Side-chain swaps in a minibinder against a RimI-like enzyme

The target is the ribosomal protein S18 acetylase RimI-like enzyme from Bacteroidales.

Target sequence: MKPYSSYEIKNIKDKWYSPFREIYTTSFPVFEQRSPKQQSDAFKDSHYHLSAWIDGEKLLSFVSYWDFEGYIYIEHLAVNPELRGQNIGSQMLDAFADEVKKTVILEIDPLIDEVSEKRLAFYEKLGYKINKYKHTHPAYNKDYKPHNLVVLSLYEELKDEEYQQFYNDLVHIVMKDY

Starting binder: MSKDASDYYLAFQFYDPDRGVYVFAFKRKDDDDDDDDDIYIFIYLAFFDDVDFTDEELERRAEYQLERYLPR

The two are predicted to dock like this:
Amino acid sequence: MKPYSSYEIKNIKDKWYSPFREIYTTSFPVFEQRSPKQQSDAFKDSHYHLSAWIDGEKLLSFVSYWDFEGYIYIEHLAVNPELRGQNIGSQMLDAFADEVKKTVILEIDPLIDEVSEKRLAFYEKLGYKINKYKHTHPAYNKDYKPHNLVVLSLYEELKDEEYQQFYNDLVHIVMKDY
Amino acid sequence: MSKDASDYYLAFQFYDPDRGVYVFAFKRKDDDDDDDDDIYIFIYLAFFDDVDFTDEELERRAEYQLERYLPR
Repeated sequence: MKPYSSYEIKNIKDKWYSPFREIYTTSFPVFEQRSPKQQSDAFKDSHYHLSAWIDGEKLLSFVSYWDFEGYIYIEHLAVNPELRGQNIGSQMLDAFADEVKKTVILEIDPLIDEVSEKRLAFYEKLGYKINKYKHTHPAYNKDYKPHNLVVLSLYEELKDEEYQQFYNDLVHIVMKDY
Repeated sequence: MSKDASDYYLAFQFYDPDRGVYVFAFKRKDDDDDDDDDIYIFIYLAFFDDVDFTDEELERRAEYQLERYLPR
């Protein structure tokens, strides 16, 4: 298995942007996706980064994240569907956490079924802690409902002030406009 | 379109190996089968981790995602 080696996709003209879009559009429900314009706008924000794990001519996986002063927020994480069954998701996530050396925040679906519970267990094995906050992610499109999600944070549950800072950044920076 | 996921039923499902996604086609319960205007809502599931799920677990997840897909 090839070691993780990140490459940053910085704009829509990068040769890896189209391969990224192919994985992105099939890996997330449409209501969790940035439109092409929202994606282009995210690239213009200095907090936003799109990191891809590339092996030769193949994009293996990517993480899109927002690098804030006190923490990292992972917005989207996906593995090339051709490479499922090779533990690439956990390897990338571990290597990413080691590289950034900050608190990492991410969101999962509510614990309403066996799928969500198994996914929580996956993150807990990697050191993530479930947070108590009643959390709603703004909709990417006005036609969809806001998303009730569960917040996870690496190693420690967020203090109230840290959660409030994350929520303010999510609403005003990550999900600004519309 | 109905705002309530309970107004729909799962008509068929399959795995698309080319895209690595599970596909679920939902149809409205009160839709009369005597016309040609069948309309399906397609829900796609993909996962980045290698956790195994049963067909029943995947169907329940697809029903949840249908609730999120339906408009406000």

Every structure and every effect on binding here is a computer prediction, not a measurement.

Problem. The binder's loop residue Y44 has no steady target contact, while its D50 hydrogen-bonds to the backbone of target G85, Q86 and N87. In what direction, if any, would Y44N/D50E move predicted binding?

Solution. Upward, and this candidate becomes the incumbent, the design to beat. N44 hydrogen-bonds to target S27 and the V79 backbone, and E50 to target S90. The pose shifts: binder D49 takes over the G85–N87 backbone, and binder F47 fills the hydrophobic pocket around target L77, V79 and F122 that binder F48 had occupied. The loop probably sits better this way, though neither swap can be credited alone.

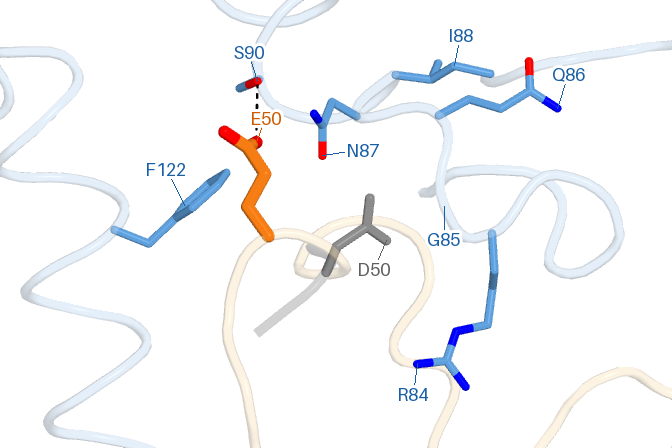
D50E near target G85, Q86, N87 and S90, with the old side chain gray, the new one orange and target residues blue. The close-ups each come from a single predicted structure, whose polar contacts are dashed; the description keeps to bonds found in a majority of the models.

Problem. Binder F53 rests against target V115 and K118, and helix residue Q65 grazes target F31 and D109. Does F53L/Q65R leave the target bound more firmly than the incumbent does?

Solution. No, far less firmly, the model predicts. It finds no reliable pose, so contacts cannot explain the loss.

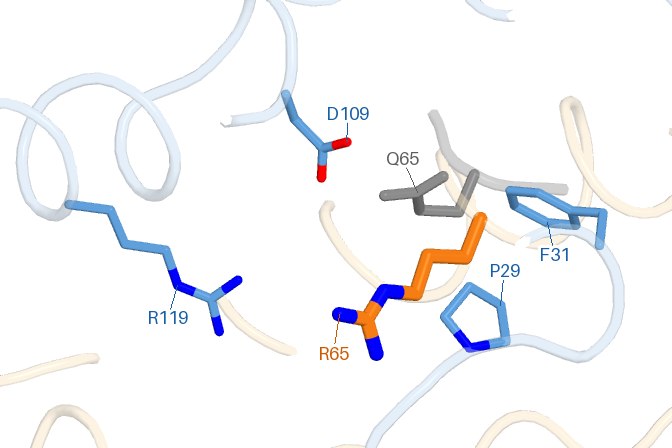
Q65R with target P29, F31, D109 and R119.

Problem. Binder F48 lies against target R119, F122 and Y123. In the binder's helix, R68 touches target F31 and forms a salt bridge with D109. Rank F48D/R68L against the incumbent: which is predicted to bind more strongly?

Solution. The incumbent, by a wide margin. The pose shifts, D48 moves to target A78 and V79, L68 touches F31 and H147, and binder N44 loses its hydrogen bonds. Putting a charge in place of a ring that met aromatic neighbors could be costly, as could losing the salt bridge.

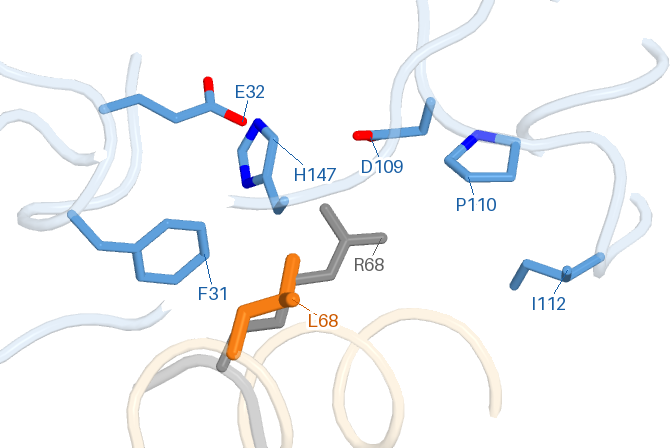
R68L with target F31, E32, D109 and H147.

Problem. Binder D49 hydrogen-bonds to the target's G85–N87 backbone. In the helix, R61 pairs with target D109 and D113 and touches V115, but sits near the like-charged R119. Should we expect D49N/R61K to boost binding?

Solution. No, expect a decline. N49 bonds to target G85 and N87 but loses the backbone of Q86 and N87. K61 keeps arginine's contacts, including the unfavorable neighbor, and adds a bond to target S116, while binder R68 loses its salt bridge. A carboxylate may suit this run of backbone better than a neutral amide.

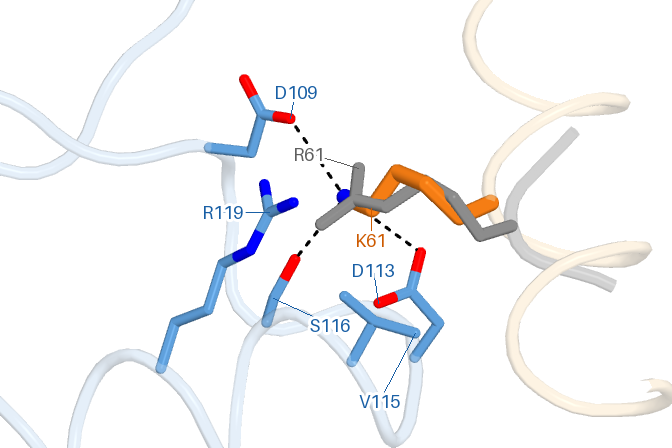
R61K with target D109, D113, V115, S116 and R119.

Problem. Binder I43, in a strand, makes no steady target contact, and D49 holds the target's G85–N87 backbone. Which way, if at all, would I43F/D49K move predicted binding?

Solution. Sharply downward. F43 also stays clear of the target. K49 touches target G85 and bonds to N87, but the backbone bonds disappear. Lysine cannot accept hydrogen bonds from backbone NH groups as aspartate can, a likely cause, although F43 might also disturb the binder's fold.

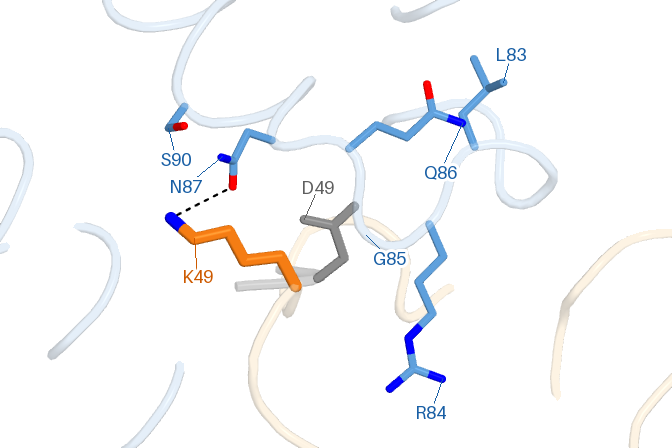
D49K with target R84, G85, Q86 and N87.

Problem. Binder F53 covers target V115 and K118, and helix residue E67 only brushes target K145. Would F53W/E67R hold the target more firmly than the incumbent?

Solution. No, less firmly, by prediction. W53 keeps the same partners and R67 has no steady contact. Elsewhere, binder F47 loses target L93 and binder R68 loses its bridge to D109. The larger ring may nudge the interface out of place, but the swaps are not separated.

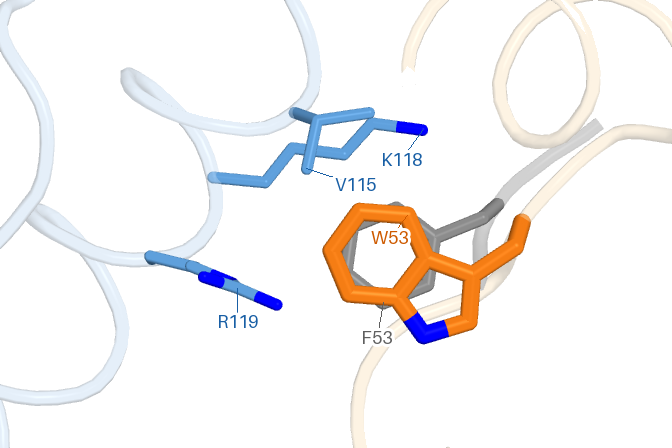
F53W with target V115, K118 and R119.

Problem. In the binder's loop, F48 meets target R119, F122 and Y123, and D49 bonds to the G85–N87 backbone. Between F48H/D49L and the incumbent, which is expected to bind more strongly?

Solution. The incumbent, by far. No trustworthy pose emerges. Leucine's side chain cannot hydrogen-bond and histidine is more polar than phenylalanine, so both positions plausibly suffer.

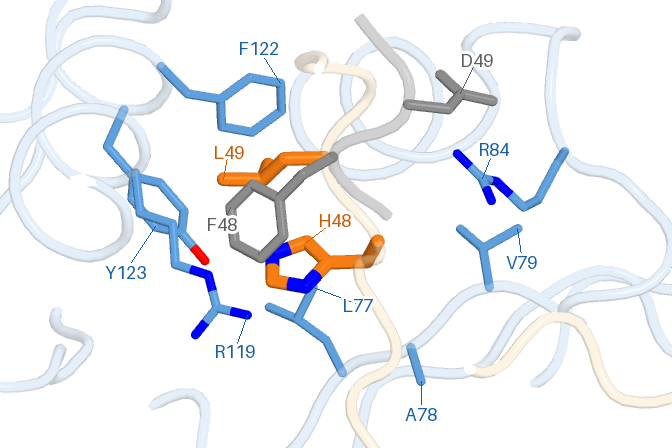
F48H/D49L laid onto the incumbent's pose, with target V79, R84, R119, F122 and Y123.

Problem. Binder N44 bonds to target S27 and the V79 backbone and touches P81, while D49 engages the G85–N87 backbone. Is N44Y/D49S likely to boost binding?

Solution. No, expect a steep decline. The model cannot place this candidate with confidence. Restoring the starting tyrosine while shortening residue 49 probably weakens the polar anchors on both sides of F47.

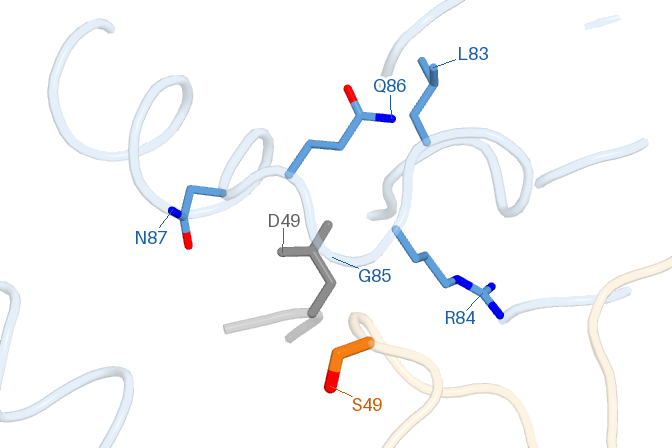
D49S with target R84, G85, Q86 and N87.

Problem. Binder F48 sits against target R119, F122 and Y123, and helix residue Y64 against target I112. In what direction, if any, would F48L/Y64Q move predicted binding?

Solution. No direction; it stays about level, and the incumbent is kept. L48 touches target K118, R119 and F122, and Q64 still reaches I112. Neither position seems to need a ring. Since the aspartate and histidine candidates fared badly, nonpolar character may be what counts at 48.

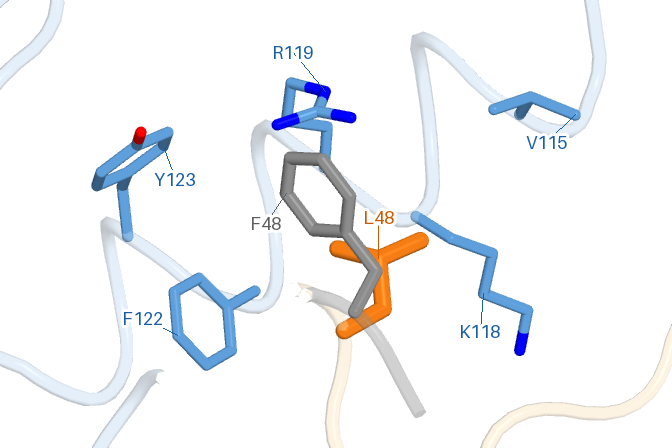
F48L with target K118, R119, F122 and Y123.

Problem. Binder G20, in a strand, lightly touches target P81, and D49 bonds to the G85–N87 backbone. Does G20W/D49S give a firmer hold than the incumbent?

Solution. No, a far weaker one is predicted, with no dependable pose. Tryptophan may not fit where glycine did, but every candidate replacing D49 has also lost ground, which casts suspicion on the serine.

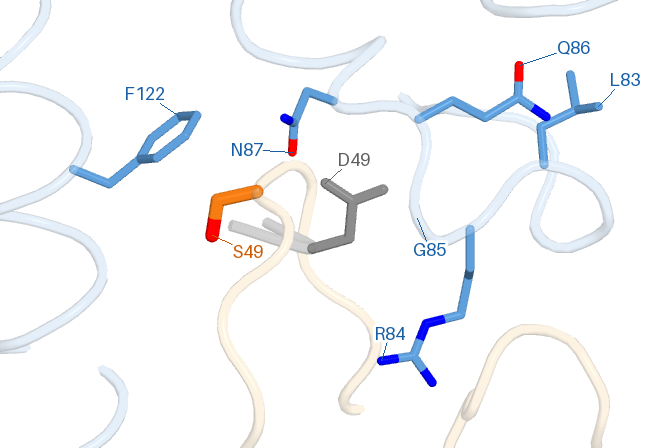
D49S laid onto the incumbent's pose, with target R84, G85, Q86 and N87.

Problem. Binder F42, in a strand, only skims target T26. R61 bridges to target D109 and D113 and touches V115, close to R119. Rank F42L/R61H against the incumbent for predicted binding.

Solution. The candidate appears stronger and becomes the incumbent, so Y44N, D50E, F42L and R61H all carry forward. L42 settles against target T26. H61 gives up the salt bridges but hydrogen-bonds to D113 and lies against D113 and V115. A mostly neutral ring probably eases the repulsion from R119, though the closer fit at 42 may contribute too.

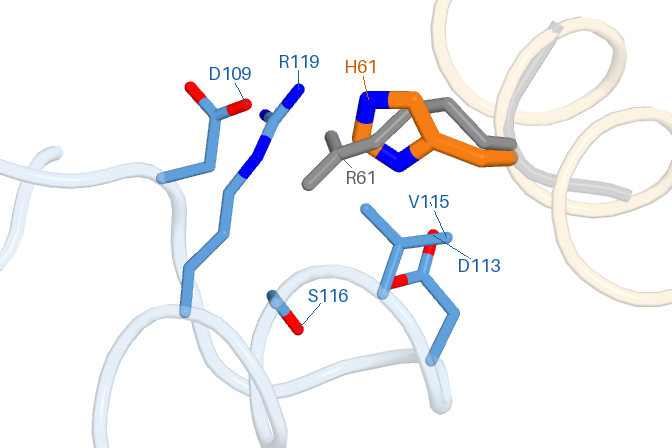
R61H with target D109, D113, V115 and R119.

Problem. Binder D38, in a loop, has no steady target contact, and Y64 touches target I112. Should we expect a boost in binding from D38I/Y64F?

Solution. No, expect no real change, and the incumbent stays. I38 remains off the interface, and F64 touches target I112 and D113. The tyrosine hydroxyl appears dispensable.

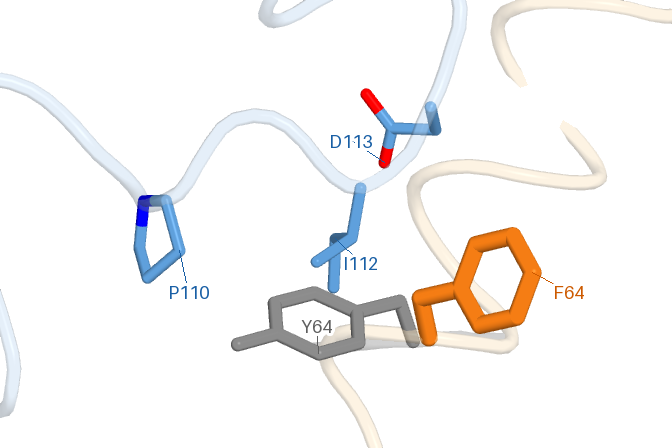
Y64F with target P110, I112 and D113.

Problem. In the binder's helix, R60 forms a salt bridge with target E114, and Y69 lies over target P29, V30 and F31. Where would R60N/Y69I move predicted binding?

Solution. Nowhere much, so the incumbent remains. N60 loses the bridge and just grazes target D113, while I69 keeps V30 and F31. The bridge may be worth little, and an aliphatic side chain seems adequate for this nonpolar patch.

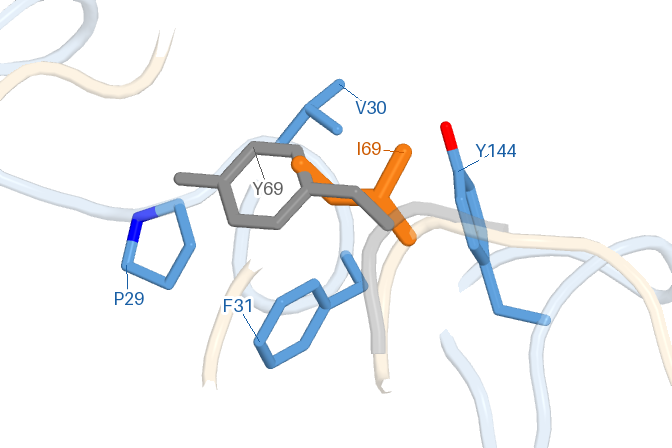
Y69I with target P29, V30, F31 and Y144.

Problem. Binder F47 nestles among target L77, V79, G89, M92, L93, F122 and Y123. R68 touches target F31 and bridges to E32 and D109. Does F47T/R68L bind more firmly than the incumbent?

Solution. No, much less firmly in the prediction, which yields no credible pose. Threonine is probably too small and polar for the pocket. However, R68L has now appeared in two large losses, so it may share the blame.

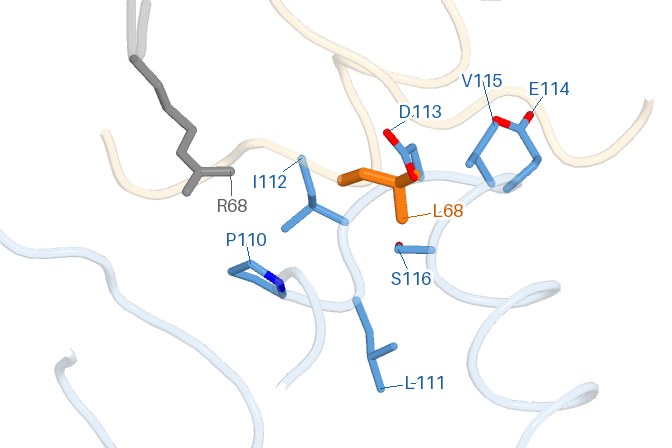
R68L laid onto the incumbent's pose, with target residues P110 through S116.

Problem. Binder H61 bonds to target D113 and touches V115, and loop residue L70 makes glancing contact with target Y144. Which is predicted to bind more strongly, H61L/L70A or the incumbent?

Solution. The incumbent. L61 keeps only target V115, A70 has no steady contact, and binder R68 loses its salt bridges. Losing touch with D113 may matter, as may a looser seating of the helix end.

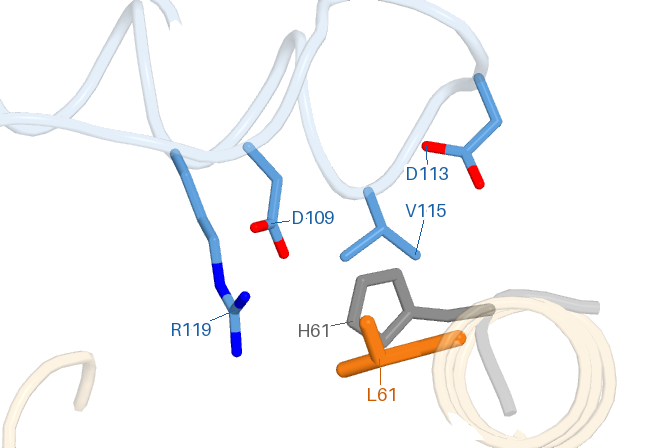
H61L with target D109, D113, V115 and R119.

Problem. Binder N44 bonds to target S27 and the V79 backbone, and Y64 rests on target I112. Should N44L/Y64F be expected to improve binding?

Solution. No, expect a large decline. L44 only touches target T26, binder L42 and A46 lose their contacts with T26 and V79, and F64 meets I112 and D113. Y64F was tolerated alongside D38I, so the missing hydrogen bonds at 44 are the likelier cause.

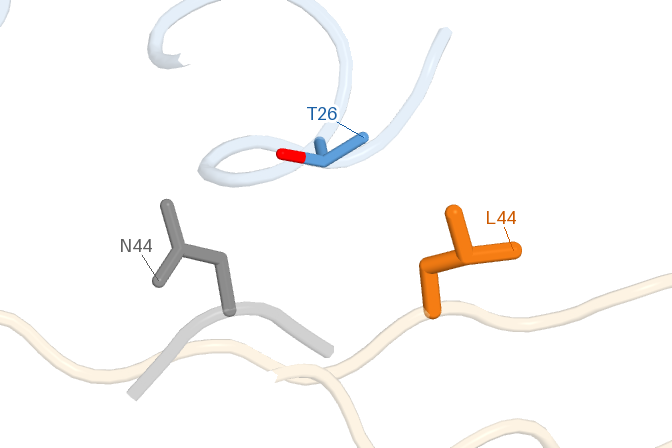
N44L with target T26, the old binder laid onto the new pose.

Problem. Binder N44 bonds to target S27 and V79, and loop residue D52 uses its backbone to bond to target K118. In what direction, if any, would N44F/D52K move predicted binding?

Solution. Downward. K52 retains the backbone bond, whereas F44 touches target S27 without hydrogen-bonding, and binder L42 and A46 again lose T26 and V79. This supports a need for a polar side chain at 44, although a lysine near K118 could also hurt.

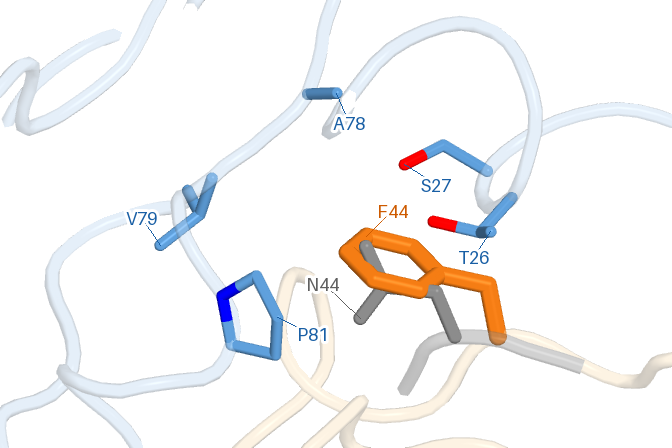
N44F with target T26, S27, V79 and P81.

Problem. Binder A46, in the loop, touches target V79 and R84, and H61 bonds to target D113 and touches V115. Does A46K/H61F leave the target more firmly bound than the incumbent does?

Solution. No, about as firmly by prediction, and the incumbent stands. K46 reaches target V79, P81 and L83 and bonds to the L83 backbone, while binder D49 loses its bond to G85. F61 covers D113 and V115 without a hydrogen bond. A flat, uncharged ring may suffice at 61, unless gains and losses simply cancel.

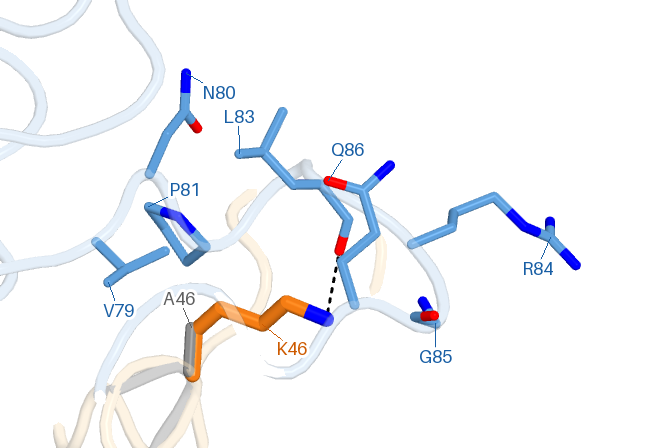
A46K with target V79, P81, L83 and R84.

The best design overall carries F42L/Y44N/D50E/R61H. It is predicted to bind far better than the start, and its modelled interface is confident.

Final binder: MSKDASDYYLAFQFYDPDRGVYVFAFKRKDDDDDDDDDIYILINLAFFDEVDFTDEELERHAEYQLERYLPR

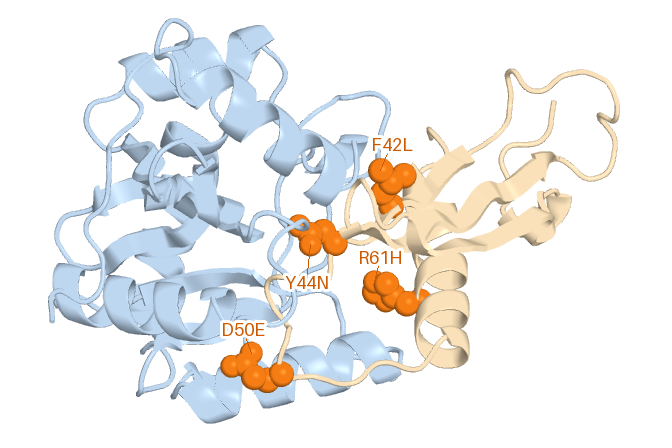
The final complex, with the target pale blue, the binder pale orange and side chains that differ from the start as orange spheres.

The predictions favor a binder loop with a large hydrophobic residue, F47, in the target pocket lined by L77, V79, L93, F122 and Y123, and a nonpolar neighbor, phenylalanine or leucine, at 48. Small polar anchors flank them: N44 for target S27 and the V79 backbone, and D49 for the G85–N87 backbone. The best design also has L42 against target T26, E50 bonded to S90, and F53 over V115 and K118.

Along the binder's helix, they favor histidine or phenylalanine at 61, against target D113 and V115, and arginine at 68, facing E32 and D109. Positions 38, 46, 60, 64 and 69 look more forgiving. Because swaps always came in pairs, each preference is an inference, but the predictions argue against hydrophobic residues at 44, replacing D49, shrinking F47, polar residues at 48, changing F53, and giving up R68's charge.